# Single replacements in a minibinder against ferrous iron transport protein A

The target was ferrous iron transport protein A from Synechococcaceae.

Target sequence: MNLADAPLDQPLELLSLPSRPSLGNRLRAMGVKPGCHLVVVRRGRPGGILHLRMGLLDFMLRRGDAAQMEALPLSPTPGEDPPGTGGRPSPRPG

Starting binder sequence: SRHMRNRRLMRELSALLRRYKAMKRSGRPSKAEIDAQVQRIFRAGGQLPDELFMAVQMQNGFL

Backbone model:
Amino acid sequence: MNLADAPLDQPLELLSLPSRPSLGNRLRAMGVKPGCHLVVVRRGRPGGILHLRMGLLDFMLRRGDAAQMEALPLSPTPGEDPPGTGGRPSPRPG
Amino acid sequence: SRHMRNRRLMRELSALLRRYKAMKRSGRPSKAEIDAQVQRIFRAGGQLPDELFMAVQMQNGFL
């Protein structure tokens, strides 16, 4: 999914940066790069701005730029089960 | 001119970001006060080219 449409307050792993090199270079300089973990804190209207958080860092991007930034949920979502139904829990070593 | 407007907006945005950081550091502002500050940042940032918007954020150590 892209950051512009990602759920709020969900931990995400970033996979890509915007294609524009000057913006991508700025993001890398802030430590925002593929593999980093972040959440969407607030989302403005389409065409507006997105408020993101990476650890203690808050920063903001255009939603159009964030749409080029793919991300995956970090939390395990096995079948995205509602409480107590559907999928099987994965076994976990202790 | 656009050039002068951008410089004014960058100064405004810098002040808004510093205030936001101070509000977060104090731990006291209500959710509504934080929201209002973020909306001011959105308004100023929405009028800047993307590169300038990002540059101001980096200049202010937006932690």

All structures and effects on binding described here were predicted by computation, and none was measured experimentally.

## F62->M

The replacement F62->M, in the binder's C-terminal loop, was predicted to be strongly deleterious. The phenylalanine had rested against target residues D58, F59 and M60, whereas the methionine variant could not be placed reliably on the target. A flexible chain may have been a poor substitute for a ring spanning this patch. The starting design remained the parent, the best design so far, from which the next variant was made.

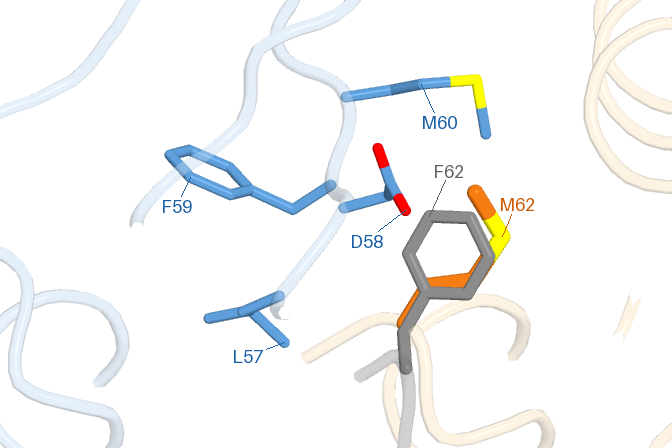
F62->M near target D58, F59 and M60, with the old side chain in gray, the new one in orange and target residues in blue. Only one of the repeated predictions is pictured each time, with dashes for its possible hydrogen bonds; only those that persist from model to model count as bonds in the text.

## L48->E

The L48->E variant underperformed the parent in silico by a wide margin. From the loop between binder helices 2 and 3, L48 had formed a backbone hydrogen bond to target R62. Glutamate offers the same backbone groups, so its charged side chain may have unsettled the loop, but no dependable model of the complex emerged to show this.

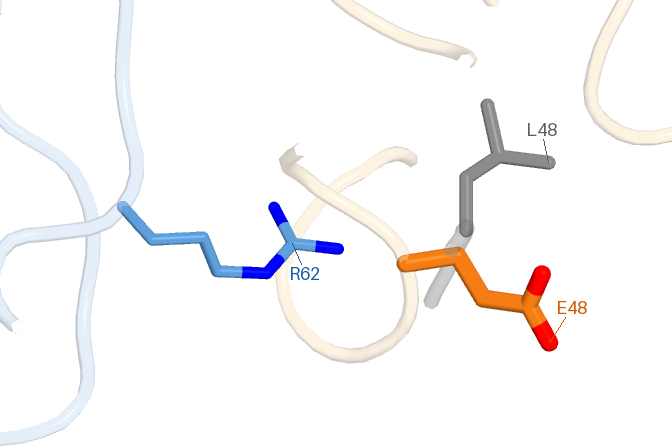
L48->E beside target R62, with the variant superimposed on the parent's pose.

## F42->Y

In helix 2, F42->Y was predicted to be deleterious. Binder F42 had nestled among target G44, I49, H51 and M60. The variant's position on the target was uncertain, leaving only the inference that this largely nonpolar site had little room, or no hydrogen-bonding partner, for an added hydroxyl.

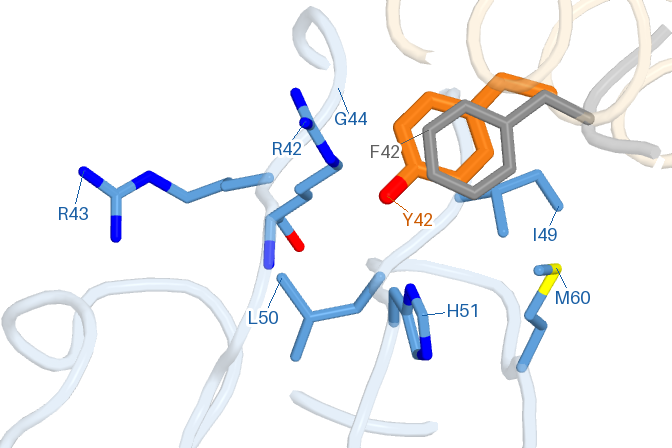
F42->Y among target residues including G44, I49, H51 and M60.

## M58->G

Removing a side chain from helix 3 with M58->G was predicted to be highly beneficial. The methionine had lain against target R26 and M30, while glycine only grazed R26. Elsewhere, binder Y20 gained a hydrogen bond to target R53, and binder F42 and F53 gained contacts with target L50 and R62, respectively. Losses included the salt bridge from binder K24 to target D58. Glycine usually destabilizes a helix, so the benefit plausibly came from shedding bulk and letting the rest of the interface settle. This variant became the parent.

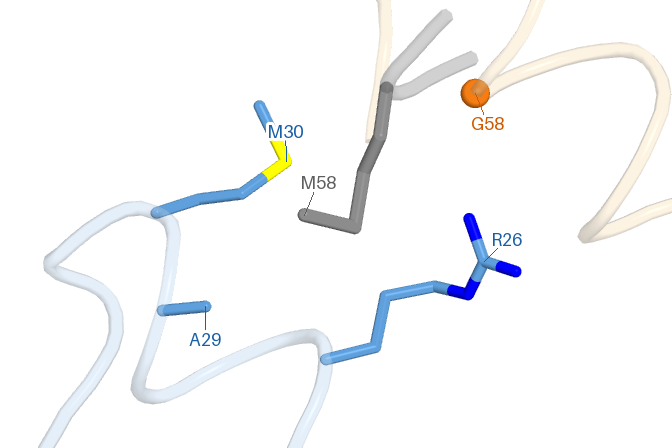
M58->G opposite target R26, A29 and M30.

## G46->D

With G46->D, near the end of helix 2, the binder outperformed its parent in silico. Glycine had made only glancing contact with target I49 and R62, and aspartate extended this light contact to target R45 and G48. Binder M54 also gained a backbone hydrogen bond to target R26, although some packing was lost elsewhere. No salt bridge from D46 appeared in this model, but a negative charge probably suited the nearby arginines. D46 was carried forward with G58.

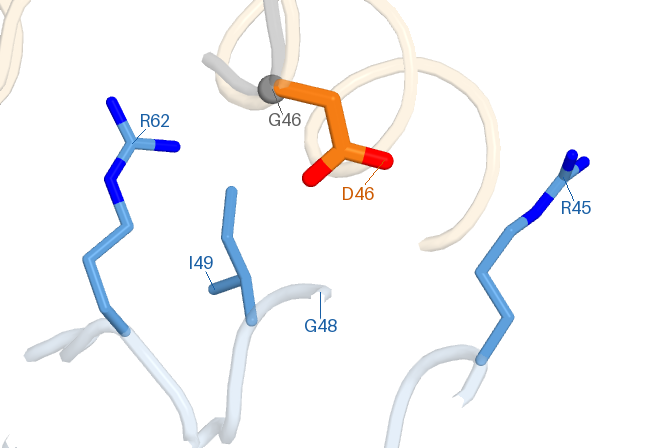
G46->D near target R45, G48, I49 and R62.

## F62->M in the G58/D46 background

Repeated in the new parent, F62->M was predicted to be neutral. Here binder F62 packed only against target D58, and methionine preserved that contact. The ring had made broader contact in the starting design, which may explain why the same replacement had been so costly there. The parent kept F62.

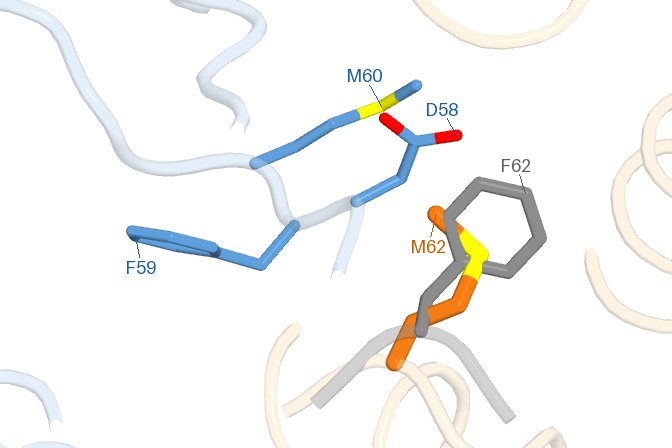
F62->M alongside target D58, F59 and M60.

## D50->L

At the start of helix 3, D50->L caused the binder to underperform badly in silico. Aspartate had formed salt bridges with target R20 and R62, despite the like charge of target D65 nearby. Leucine leaned against R62 but could pair with neither arginine. The lost attraction apparently outweighed any relief from repulsion.

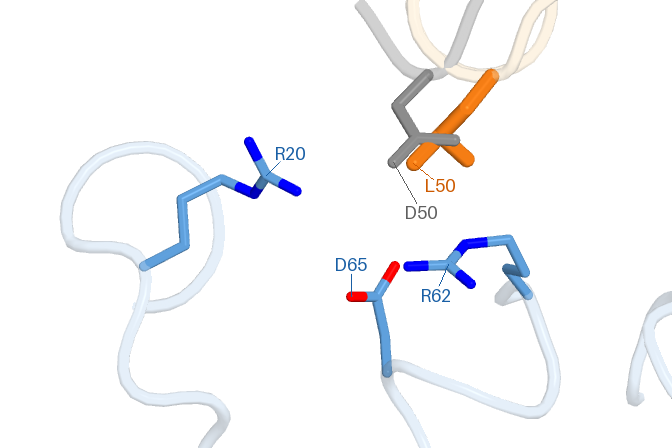
D50->L facing target R20, R62 and D65.

## F42->Y in the G58/D46 background

In this parent, F42->Y was predicted to be severely deleterious. Binder F42 had been surrounded by target R42, G44, I49, H51 and M60, and tyrosine again yielded no trustworthy arrangement of the complex. Its poor showing in both backgrounds suggested that the hydroxyl itself was unsuited to this site.

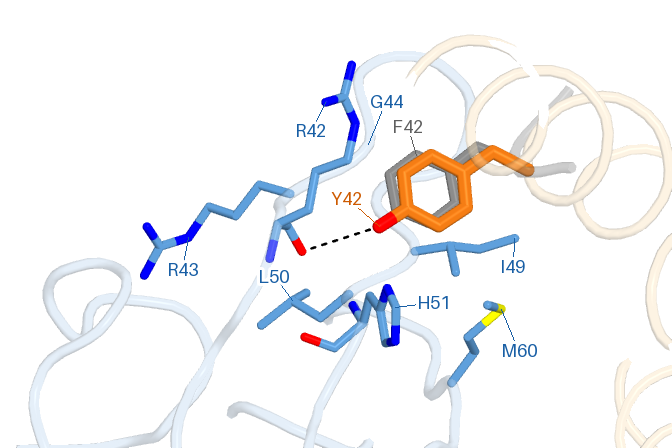
F42->Y with surrounding target residues, including R42, I49, H51 and M60.

## G45->L

The helix 2 variant G45->L greatly underperformed in silico. Glycine's backbone hydrogen bond to target R62 gave way to a leucine contact with target M60, and binder Y20 lost its hydrogen bond to target R53. A large side chain may have obstructed the close approach of helix 2, even as it added nonpolar contact.

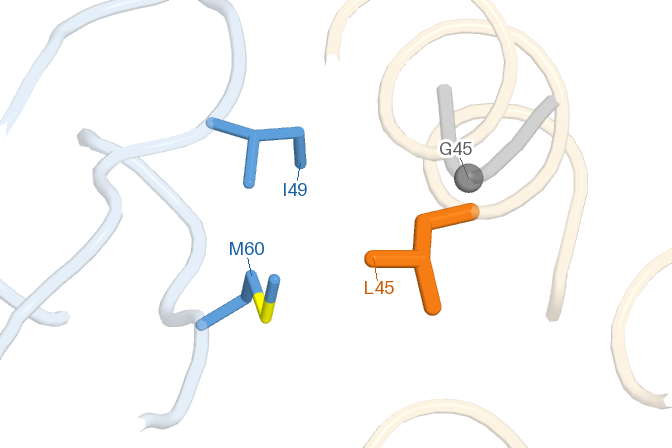
G45->L next to target I49 and M60.

## Q57->N

Shortening a helix 3 side chain through Q57->N was predicted to be neutral. Glutamine had packed against target M60 and hydrogen-bonded to its backbone, whereas asparagine, one methylene shorter, scarcely reached it. That bond was either dispensable or offset by new contacts, such as the one between binder F53 and target L61. The replacement was not retained.

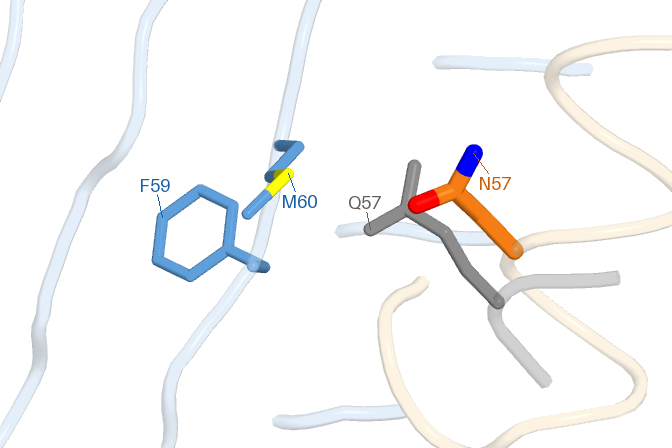
Q57->N beside target F59 and M60.

## Y20->Q

A strongly deleterious effect was predicted for Y20->Q, in helix 1. Tyrosine had lain against target H51 and hydrogen-bonded to target R53, but glutamine made no consistent contact. The binder shifted on the target, and its G45 lost the backbone hydrogen bond to target R62. Although glutamine can form hydrogen bonds, it presumably lacked the reach and flat surface that this position required.

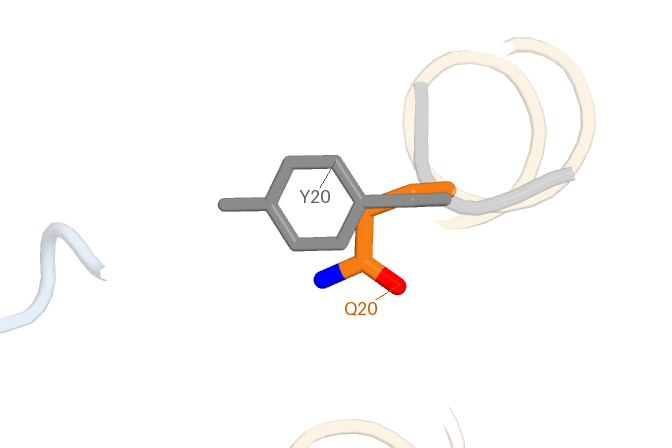
Y20->Q, with the parent superimposed on the variant's pose and no target residue near enough to draw.

## D50->Y

The D50->Y variant underperformed the parent heavily in silico. Tyrosine packed against target R20, R62 and D65 and hydrogen-bonded to D65, yet both salt bridges were gone. Together with the leucine result, this suggested that negative charge mattered more at binder position 50 than additional contact surface.

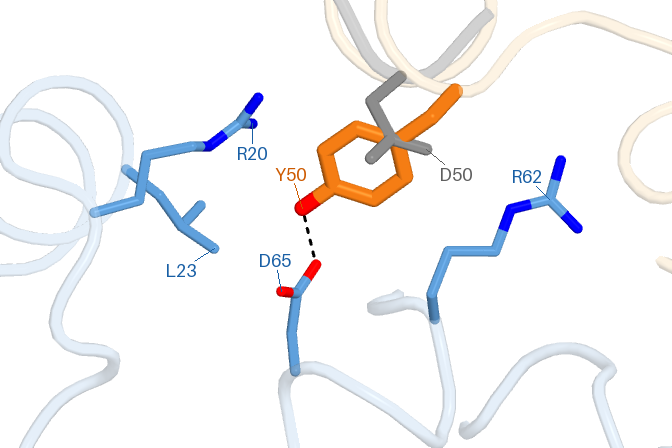
D50->Y among target R20, L23, R62 and D65.

## V38->W

Enlarging a helix 2 side chain with V38->W was predicted to be beneficial. Valine had reached only target R42, whereas tryptophan also covered target H51 and M60. Binder L17 gained contact with target M60, binder Y20 gained a hydrogen bond to target D58, and binder F42 exchanged target M60 for R43. The broad indole probably filled space over the target's strands that valine had left open. W38 joined G58 and D46 in the new parent.

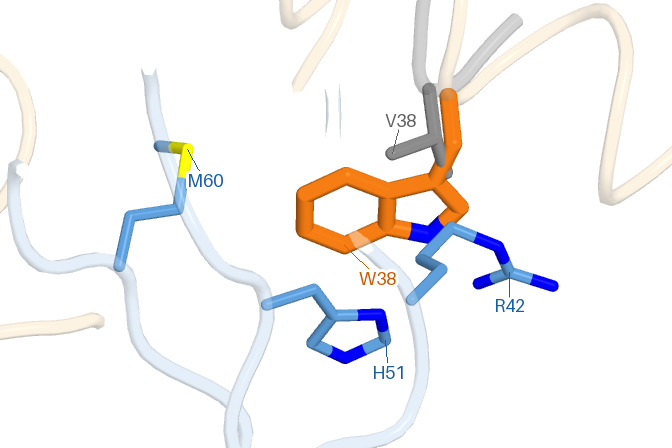
V38->W against target R42, H51 and M60.

## W38->R

At the same position, W38->R was predicted to be highly deleterious. Arginine retained contact with target H51 and formed a salt bridge with target D58, but it gave up target R42 and M60 and approached the positive charge of target R53. Binder Y20 also lost both of its hydrogen bonds to the target. The new ion pair seemed insufficient to repay the lost packing and the disturbance to its neighbours.

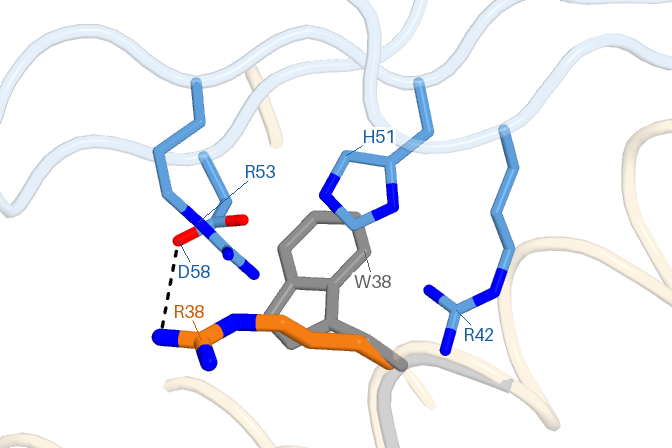
W38->R near target R42, H51, R53 and D58, with the parent superimposed on the variant's pose.

## F53->R

Introducing F53->R into helix 3 produced a variant that underperformed sharply in silico. Phenylalanine had contacted target I49, M60 and R62, and arginine kept only the first two. The backbone hydrogen bonds from binder G45 and L48 to target R62 also disappeared. A positive charge was probably unwelcome on a nonpolar patch so near that target arginine.

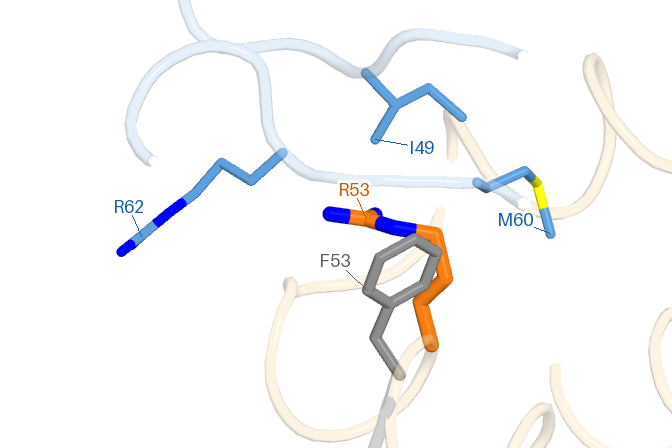
F53->R beside target I49, M60 and R62.

## F53->E

The opposite charge, introduced by F53->E, was also predicted to be strongly deleterious. Glutamate left the patch formed by target I49 and M60 and merely brushed target R20 and R26. The binder moved, and its G45 and M54 lost their backbone hydrogen bonds to the target. The cost of either charge pointed to a need for a hydrophobic side chain here.

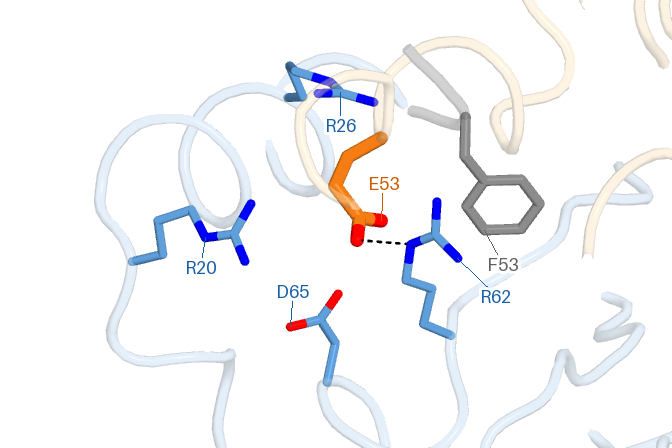
F53->E with target R20, R26, R62 and D65, the parent being superimposed on the variant's pose.

## G45->A

Adding a methyl group through G45->A was predicted to be neutral. Alanine lightly touched target I49 and R62, and the backbone hydrogen bond to R62 was no longer seen. Since that loss was tolerated, the earlier penalty for leucine more likely arose from its size. Glycine stayed in the parent.

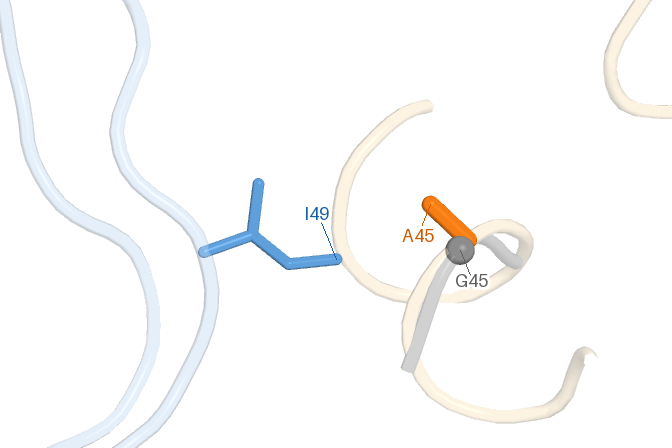
G45->A next to target I49.

## D46->I

The variant carrying D46->I underperformed by a large margin in silico. In the current parent, binder D46 lay against target R45 and formed a salt bridge with it. Isoleucine only skimmed target R45, G48, I49 and R62. Aspartate's advantage over both glycine and isoleucine supported charge complementarity as the explanation.

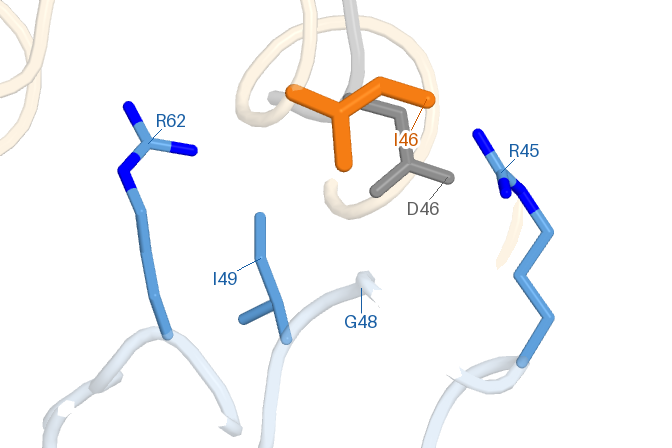
D46->I near target R45, G48, I49 and R62.

## F53->I

The replacement F53->I was predicted to be deleterious, though less so than the charged replacements at this position. Isoleucine maintained packing with target I49 and M60 but not R62, and binder M54 lost its backbone hydrogen bond to target R26. Hydrophobicity appeared to meet only part of the requirement, with the larger aromatic ring better able to span the site.

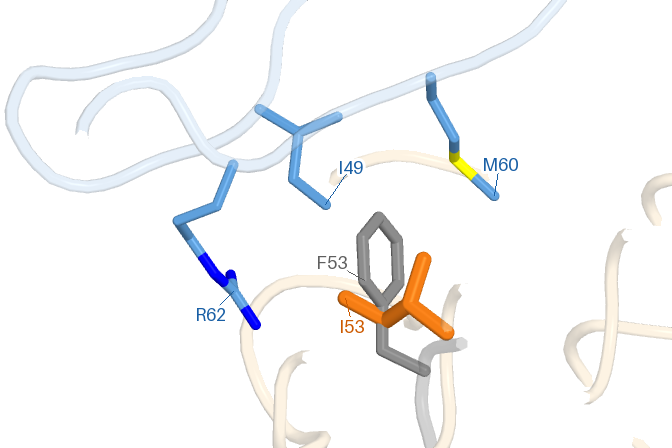
F53->I against target I49, M60 and R62.

## The resulting design

The best design combined M58->G, G46->D and V38->W. It far outperformed the starting binder in silico, and its interface was predicted with confidence.

Final binder sequence: SRHMRNRRLMRELSALLRRYKAMKRSGRPSKAEIDAQWQRIFRAGDQLPDELFMAVQGQNGFL

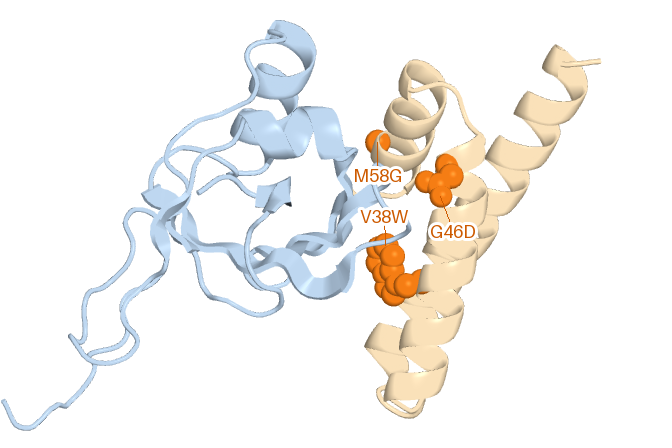
The whole final complex, with the target in pale blue, the binder in pale orange and the side chains that differ from the start as orange spheres.

## What the predictions favored

The predictions favored aromatic side chains over the target's strands around I49, H51 and M60. On the binder, this meant tryptophan at position 38 and phenylalanine at 42 and 53, supported by tyrosine at 20, which hydrogen-bonded to target R53 and D58. Beside this core they favored aspartate at binder positions 46 and 50, the former paired with target R45 and the latter with target R20 and R62.

Small residues were preferred at two other binder positions: glycine or alanine at 45, and glycine over methionine at 58. Position 57 tolerated asparagine, while position 62 tolerated methionine only in the background containing G58 and D46.

The changes to avoid in the binder were a hydroxyl on F42, a charged or smaller aliphatic residue at 53, arginine at 38, glutamine at 20, bulk at 45, glutamate in place of L48, and uncharged residues at 46 or 50. Several of these made new contacts of their own, but predicted binding was best when aromatic packing, acidic partners for the target's arginines and room for close approach were preserved together.